Single-residue changes in a nanobody against a PKD domain-containing protein

The target is a PKD domain-containing protein from Methanosarcina.

Target sequence: MKIQFYDTSTGSPTSWKWDFGDGSKSYHQNPTHKYSKAGVYMVSLTVKNAKGSNTKTISGYIKVQ

Starting nanobody, numbered sequentially along the chain: EVQLVESGGGVVQPGGSLRLSCAASGFTISGTDMYWYRQAAGIERELIASILSERITLYVDSVKGRFTISRDNSENTMYLQMNSLRAEDTGLYYCAAVILDERDGEWKWYWGQGTLVTVSS

Predicted structure:
């Protein structure tokens, strides 16, 4: 299953780190990721802004069928 | 009591648009992982779109660019805008939420009853 992710952050980030919960990561702002197996995954997004010191991590669960 | 109530389904021609609503009660949708699933006849429910926490949206490839998930925190309601509808989009559309139950520390899934979307020529 191929999924398109979007960061909707309003803080003008300059870097992105996605952890898709299946061992895969991406540094794109709005990546596409394919889950090869059905399951429940913890997805995390870590962002930094131009200051570099303002790191935020957001997590959520997805259920892939 | 947590409740999710979908509305906005109907019959539409291919290429048409519909906007689904998921009205939530018993919890605040702000910051909650929420989901749209659909179920065609004879098939398991499939994830189609989600809004995770405050800032992550996702779409399966089959609806990317056609469907938009959003929420209005002041109305405690999530939406699914569906454009460029196709026959294969026909199905029962469910919203869902995952909420921490503080009594046992476990995340619990809650589902609406569904709203029917029929795309037919």
């Amino acid at each position: 299953m191929k999924i398109q992710f979007y960061d909707t952050s309003t803080g003008s980030p300059t870097s992105w780190k996605w952890d898709f919960g299946d061992g895969s990561k991406s540094y794109h702002q709005n990546p596409t990721h394919k889950y090869s197996k059905a399951g429940v995954y913890m997805v995390s997004l870590t962002v930094k802004n131009a200051k570099g010191s303002n790191t935020k991590t957001i997590s959520g669960y997805i259920k892939v069928q | 009591e947590v409740q999710l109530v979908e509305s906005g389904g109907g019959v539409v021609q291919p290429g048409g648009s519909l906007r689904l609503s998921c009205a939530a009660s018993g919890f605040t949708i702000s910051g909650t992982d929420m989901y749209w699933y659909r179920q065609a006849a004879g098939i398991e429910r499939e994830l189609i779109a989600s809004i995770l926490s405050e800032r992550i949206t996702l779409y399966v490839d089959s609806v990317k660019g056609r469907f938009t998930i959003s929420r209005d925190n002041s109305e405690n309601t999530m939406y699914l805008q569906m454009n460029s509808l196709r026959a294969e989009d026909t199905g029962l559309y469910y919203c869902a939420a995952v909420i921490l139950d503080e009594r046992d520390g476990e995340w619990k899934w809650y589902w609406g009853q569904g709203t029917l979307v029929t795309v037919s020529s």

All structures and effects on binding described here are inferred by computation, not measured.

Round 1. L52H, in CDR2 of the binder, lowers predicted affinity. The leucine rests against target G60 and I62, whereas the histidine variant cannot be placed reliably on the target. A polar ring is probably a poor substitute on this nonpolar patch, and the starting sequence remains the working design.

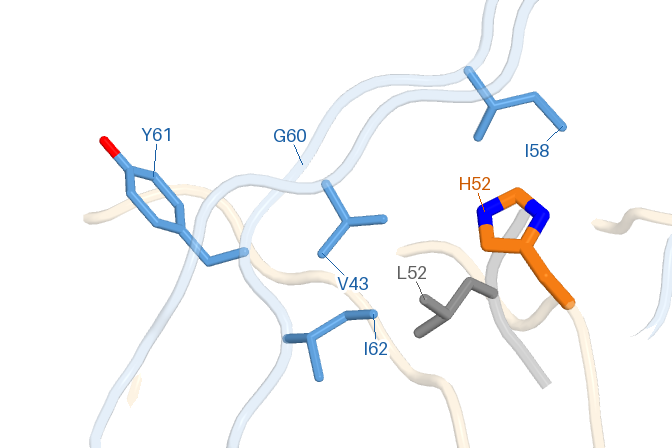
L52H near target G60, Y61 and I62, with the old side chain in gray, the new one in orange and target residues in blue. These views use one predicted model apiece and draw its polar contacts as dashes; the text follows the consensus of the predictions, so the two can differ.

Round 2. R55G, in CDR2, is expected to hurt. R55 hydrogen-bonds through its backbone to target T8 and touches target S9 and I58, although it lies near the like-charged target K56. The glycine variant has no dependable pose, so lost packing and a looser backbone are only possible causes. R55 stays.

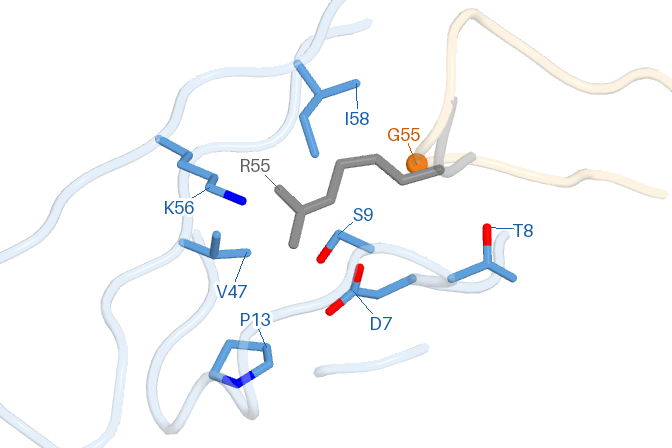
R55G beside target T8, S9, K56 and I58.

Round 3. With T57I, in CDR2, predicted affinity increases. Both residues pair with the backbone of target Y6, but isoleucine also lies against target Y6 and T8. It keeps the β-branched shape that suits a strand, and its extra nonpolar surface probably supplies the gain. T57I enters the working design.

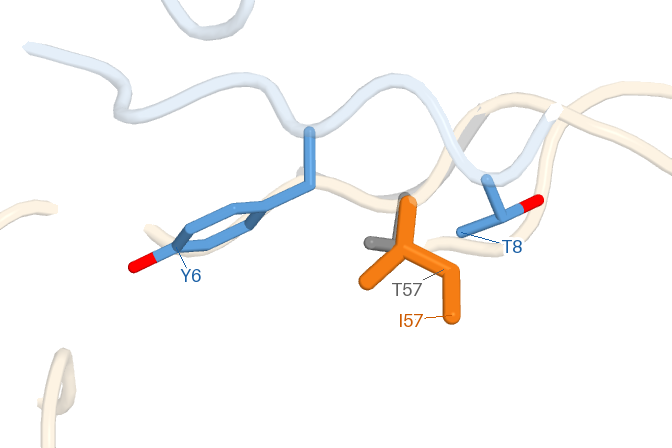
T57I with target Y6 and T8.

Round 4. Predicted affinity is higher with E54G, in CDR2. Glutamate and glycine each only graze target T8, so the contacts do not explain the result. Glycine may let the loop turn more easily, or the removal of a charge may matter. The change is carried forward.

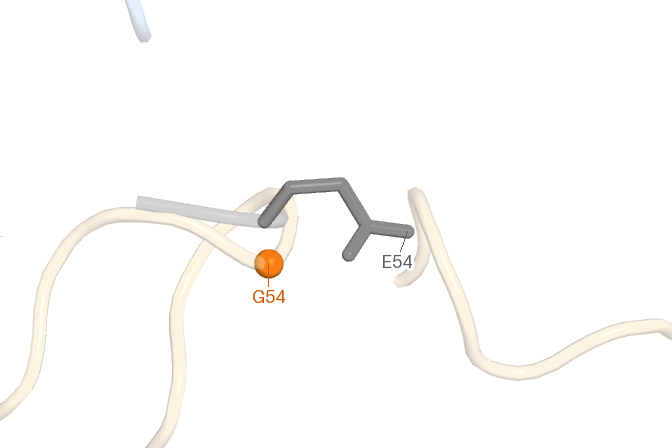
E54G, with no target residue close enough to be drawn.

Round 5. I56M, in CDR2, decreases predicted affinity. Isoleucine sits in a hydrophobic cluster formed by target W18, L45 and I58. Methionine keeps these partners and also reaches target S59, but a flexible, unbranched chain may fit less snugly and cost more to hold in place. The working design retains I56.

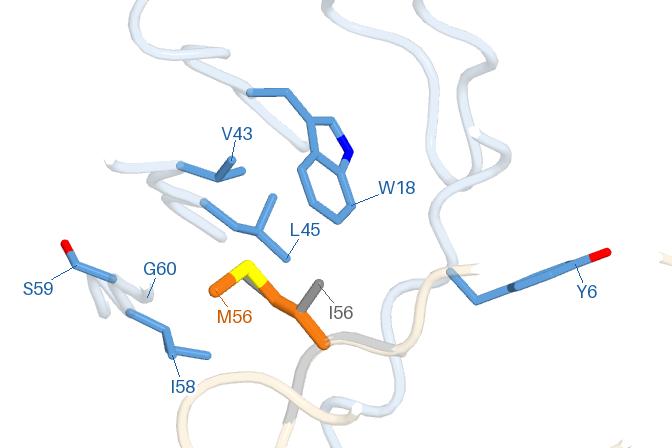
I56M among target W18, L45, I58 and S59.

Round 6. L58F, in CDR2, is expected to hurt considerably. Leucine nestles against target I3 and F5, and with phenylalanine no trustworthy arrangement of the complex emerges. Since both side chains are hydrophobic, the likely problem is the size and rigidity of the ring. L58 is kept.

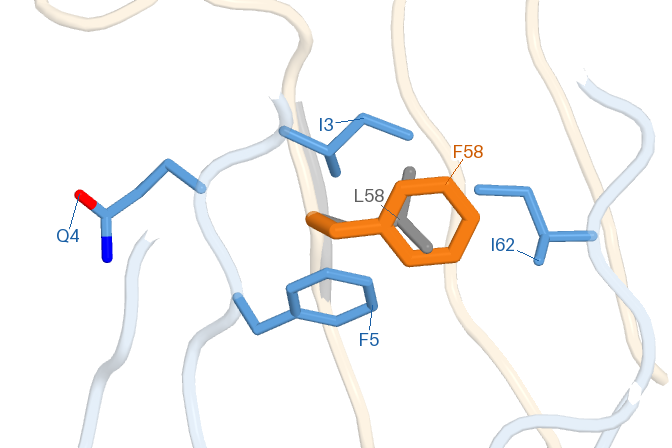
L58F near target I3, F5 and I62.

Round 7. Predicted affinity is far lower with L52N, in CDR2. The model gives no reliable pose to compare with the leucine's contacts at target G60 and I62. Asparagine is close to leucine in size, which suggests that polarity is what this patch tolerates poorly. The change is dropped.

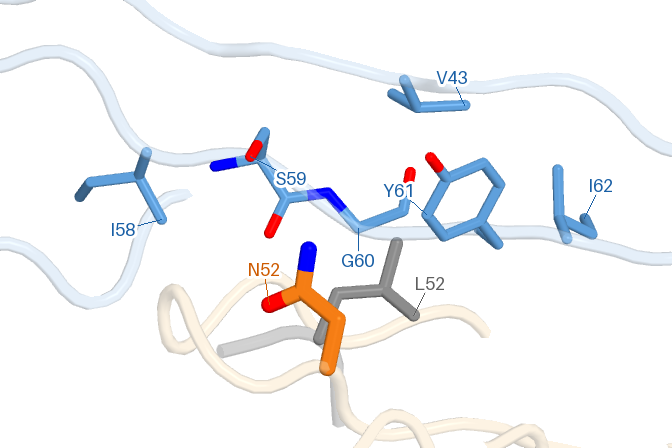
L52N near target V43, G60 and I62.

Round 8. I56Q, in CDR2, sharply decreases predicted affinity. Isoleucine engages target W18, L45 and I58, while the placement of the glutamine variant is uncertain. Glutamine shares methionine's flexibility and adds an amide that is costly to bury, which could explain the larger loss. I56 remains.

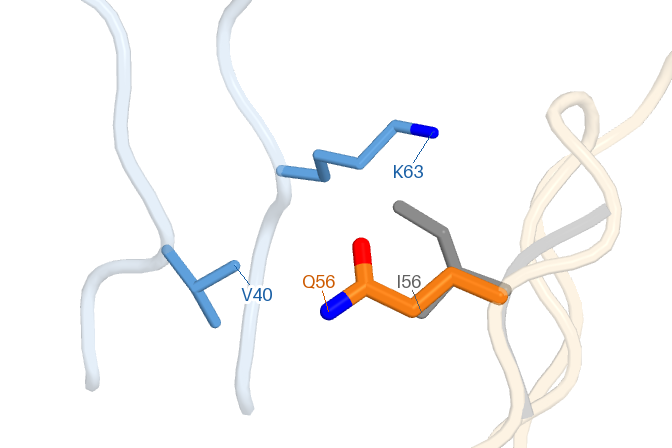
I56Q, with the old binder laid onto the new pose and target V40 and K63 drawn.

Round 9. V98N, in CDR3, is expected to help. Valine has no lasting contact with the target, and asparagine just brushes target Y61. Elsewhere, the backbone of binder R45 loses its hydrogen bond to target Q65. These contacts do not account for the gain, though a small polar group may suit the interface rim. N98 joins the working design.

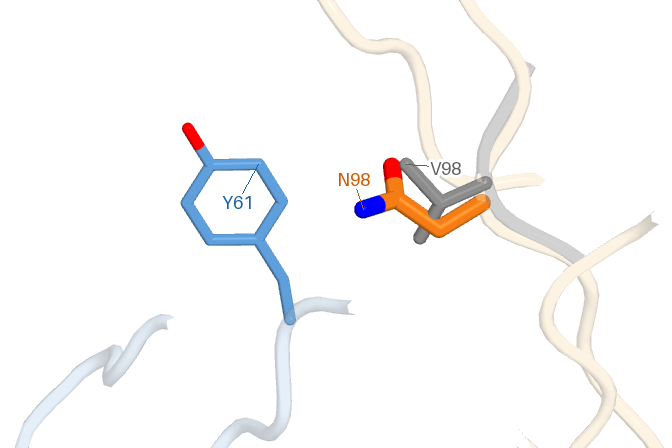
V98N beside target Y61.

Round 10. With D33I, in CDR1, predicted affinity is much lower. Aspartate hydrogen-bonds to the backbone of target Y61, whereas isoleucine only leans on target G60. A hydrocarbon side chain cannot replace that bond and probably leaves a target backbone group without a partner. D33 is retained.

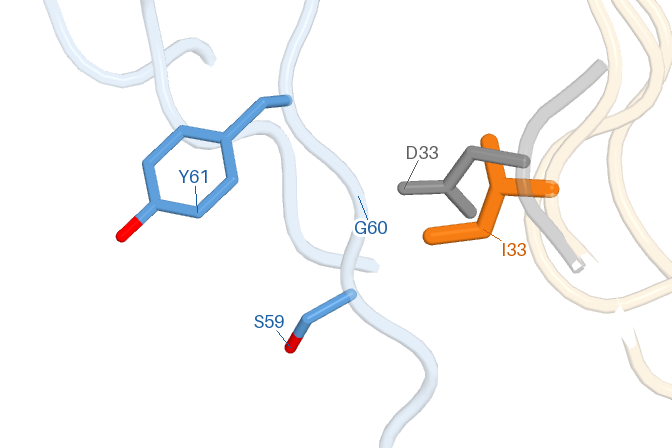
D33I next to target S59, G60 and Y61.

Round 11. I29V, in CDR1, leaves predicted affinity essentially unchanged. Neither residue is in steady contact with the target, so trimming one carbon plausibly has little bearing on the interface. The working design keeps I29.

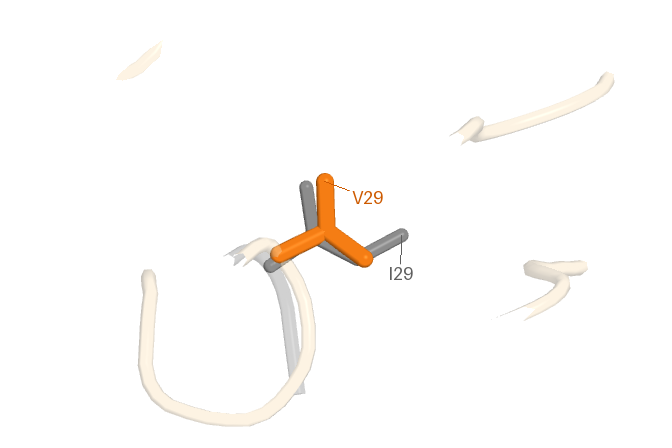
I29V, with no target residue near enough to appear.

Round 12. Predicted affinity increases with W107R, in CDR3. Arginine lies against target Y61 as tryptophan does, and binder D33 gains contact with target G60. A guanidinium group can stack on an aromatic ring while remaining well solvated, which may explain the advantage. R107 is adopted.

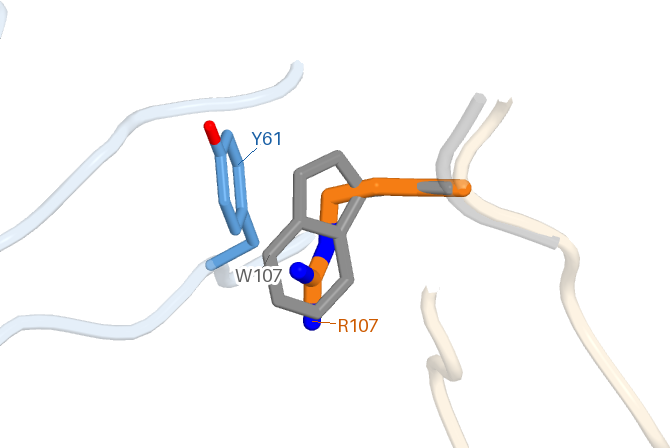
W107R beside target Y61.

Round 13. R55G, now made in CDR2 of the updated working design, again gives lower predicted affinity. Glycine preserves the backbone hydrogen bonds to target T8 but gives up contact with target I58, and binder S53 loses its bond to the backbone of target S59. A side chain here seems to provide packing and steady the loop, so R55 stays.

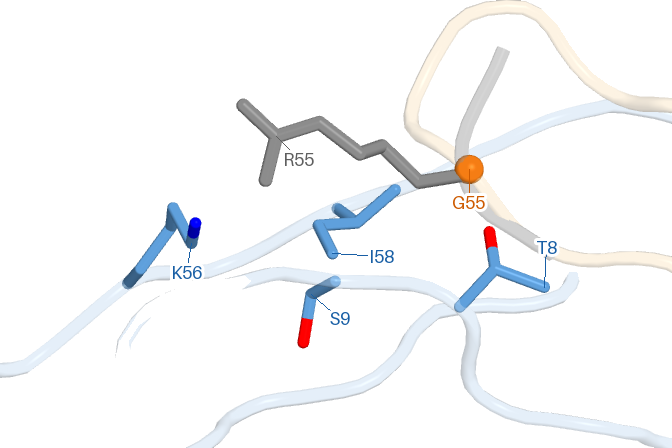
R55G with target T8, S9, K56 and I58.

Round 14. Y59W, in CDR2, is expected to hurt. Tryptophan maintains the backbone pairing with target Q4 and the contact with target Y6. It also presses against Q4, while binder framework residue K64 loses its own contact there. The larger ring may displace a useful neighbour, and Y59 is kept.

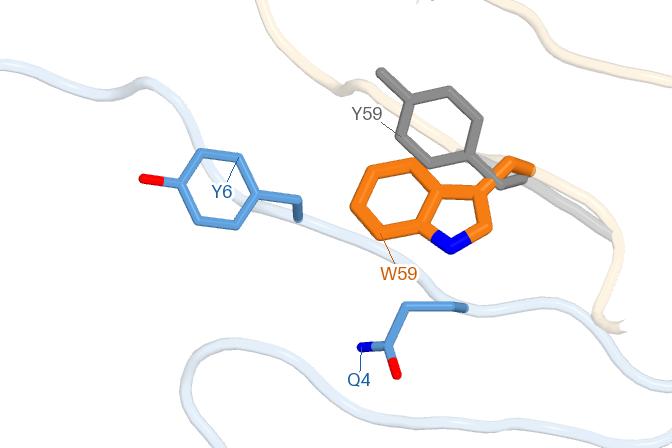
Y59W alongside target Q4 and Y6.

Round 15. With N98D, in CDR3, predicted affinity decreases. Both residues only skim target Y61, but binder D33 loses contact with target G60, and binder W109 with target K63. Because the shape hardly differs, the negative charge is the likely cause, perhaps by unsettling nearby side chains. N98 remains.

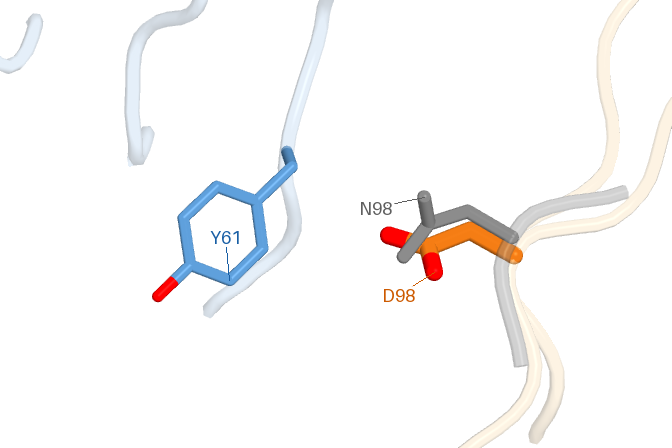
N98D beside target Y61.

Round 16. L52Y, in CDR2, greatly lowers predicted affinity. Tyrosine still touches target G60 but trades target I62 for Y61, to whose backbone it hydrogen-bonds. Binder D33 loses both its bond to that backbone and its contact with G60. Target I62 gains binder L47 as a partner but loses binder Y35. The ring appears to crowd out D33, and the change is not kept.

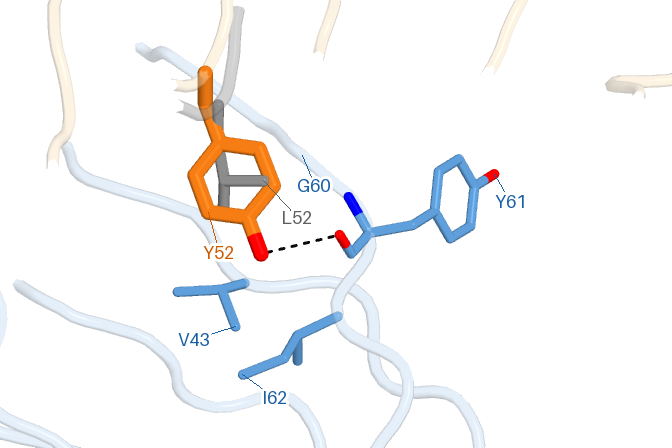
L52Y among target V43, G60, Y61 and I62.

Round 17. Predicted affinity is lower with N98W, in CDR3. Tryptophan makes fuller contact with target Y61 than asparagine does. However, binder Y35 parts from target I62, and binder Y37 loses its hydrogen bond to the backbone of target K63. The added bulk may shift this target strand away from its partners. The working design retains N98.

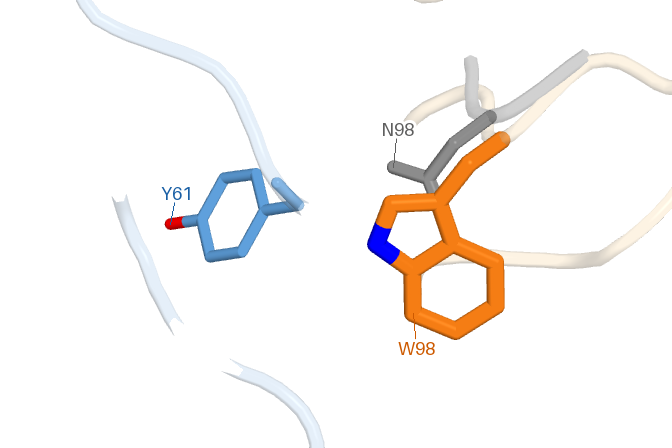
N98W beside target Y61.

Round 18. R55S, in CDR2, is expected to be about neutral. Serine keeps the backbone bonds to target T8 and the contact with target I58, touches target S9, and removes the like charge near target K56. Set beside glycine, this suggests that a small side chain is enough here. With no clear gain, R55 stays.

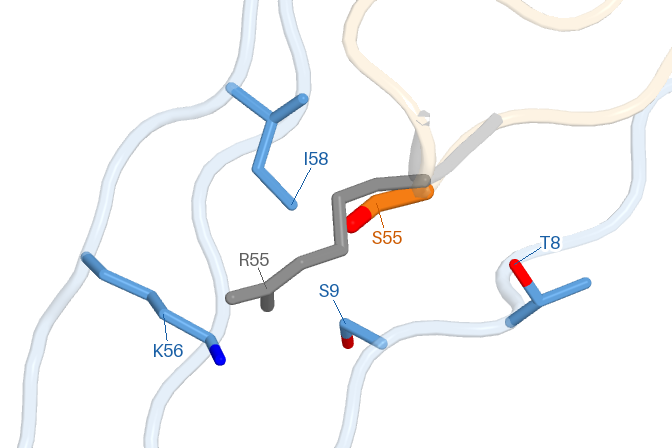
R55S with target T8, S9, K56 and I58.

The best design overall carries E54G, T57I, V98N and W107R. Its predicted affinity is far higher than that of the starting nanobody, and its interface is modelled with confidence.

Final sequence: EVQLVESGGGVVQPGGSLRLSCAASGFTISGTDMYWYRQAAGIERELIASILSGRIILYVDSVKGRFTISRDNSENTMYLQMNSLRAEDTGLYYCAANILDERDGERKWYWGQGTLVTVSS

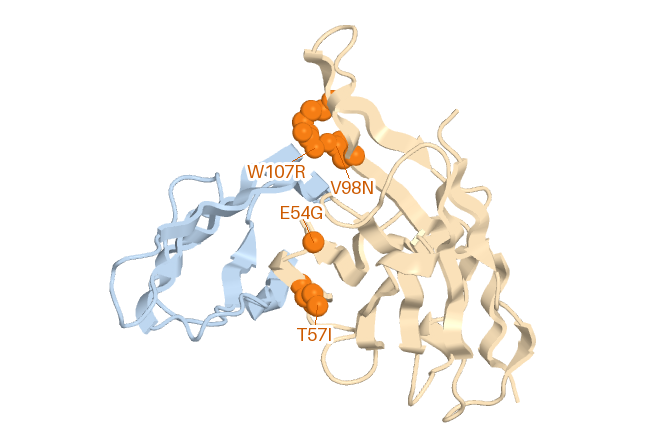
The whole final complex, with the target in pale blue, the binder in pale orange and the side chains that differ from the start as orange spheres.

The predictions favor a binder that pairs with the target like an extra β-strand, with the backbones of binder positions 55, 57, 59 and 61 bonded to target T8, Y6, Q4 and K2. Branched aliphatic side chains do best in and around this stretch: binder L52 on target G60 and I62, I56 on target W18, L45 and I58, I57 on target Y6 and T8, and L58 on target I3 and F5. In the binder, tyrosine is preferred to tryptophan at 59 and glycine to glutamate at 54, while 55 accepts arginine or serine.

A second set of modelled contacts uses polar side chains to reach the target backbone, with binder D33 and Y35 bonding to target Y61 and binder Y37 to target K63. Of these, only D33 is tested directly. Near target Y61, the predictions favor a small, neutral, polar residue at binder position 98 and arginine at 107.

They disfavor polar or aromatic replacements at binder position 52, flexible unbranched chains at 56, phenylalanine at 58, glycine at 55, a nonpolar residue at 33, and negative charge or bulk at 98. A larger side chain that gains contacts of its own while its neighbours lose theirs is expected to hurt.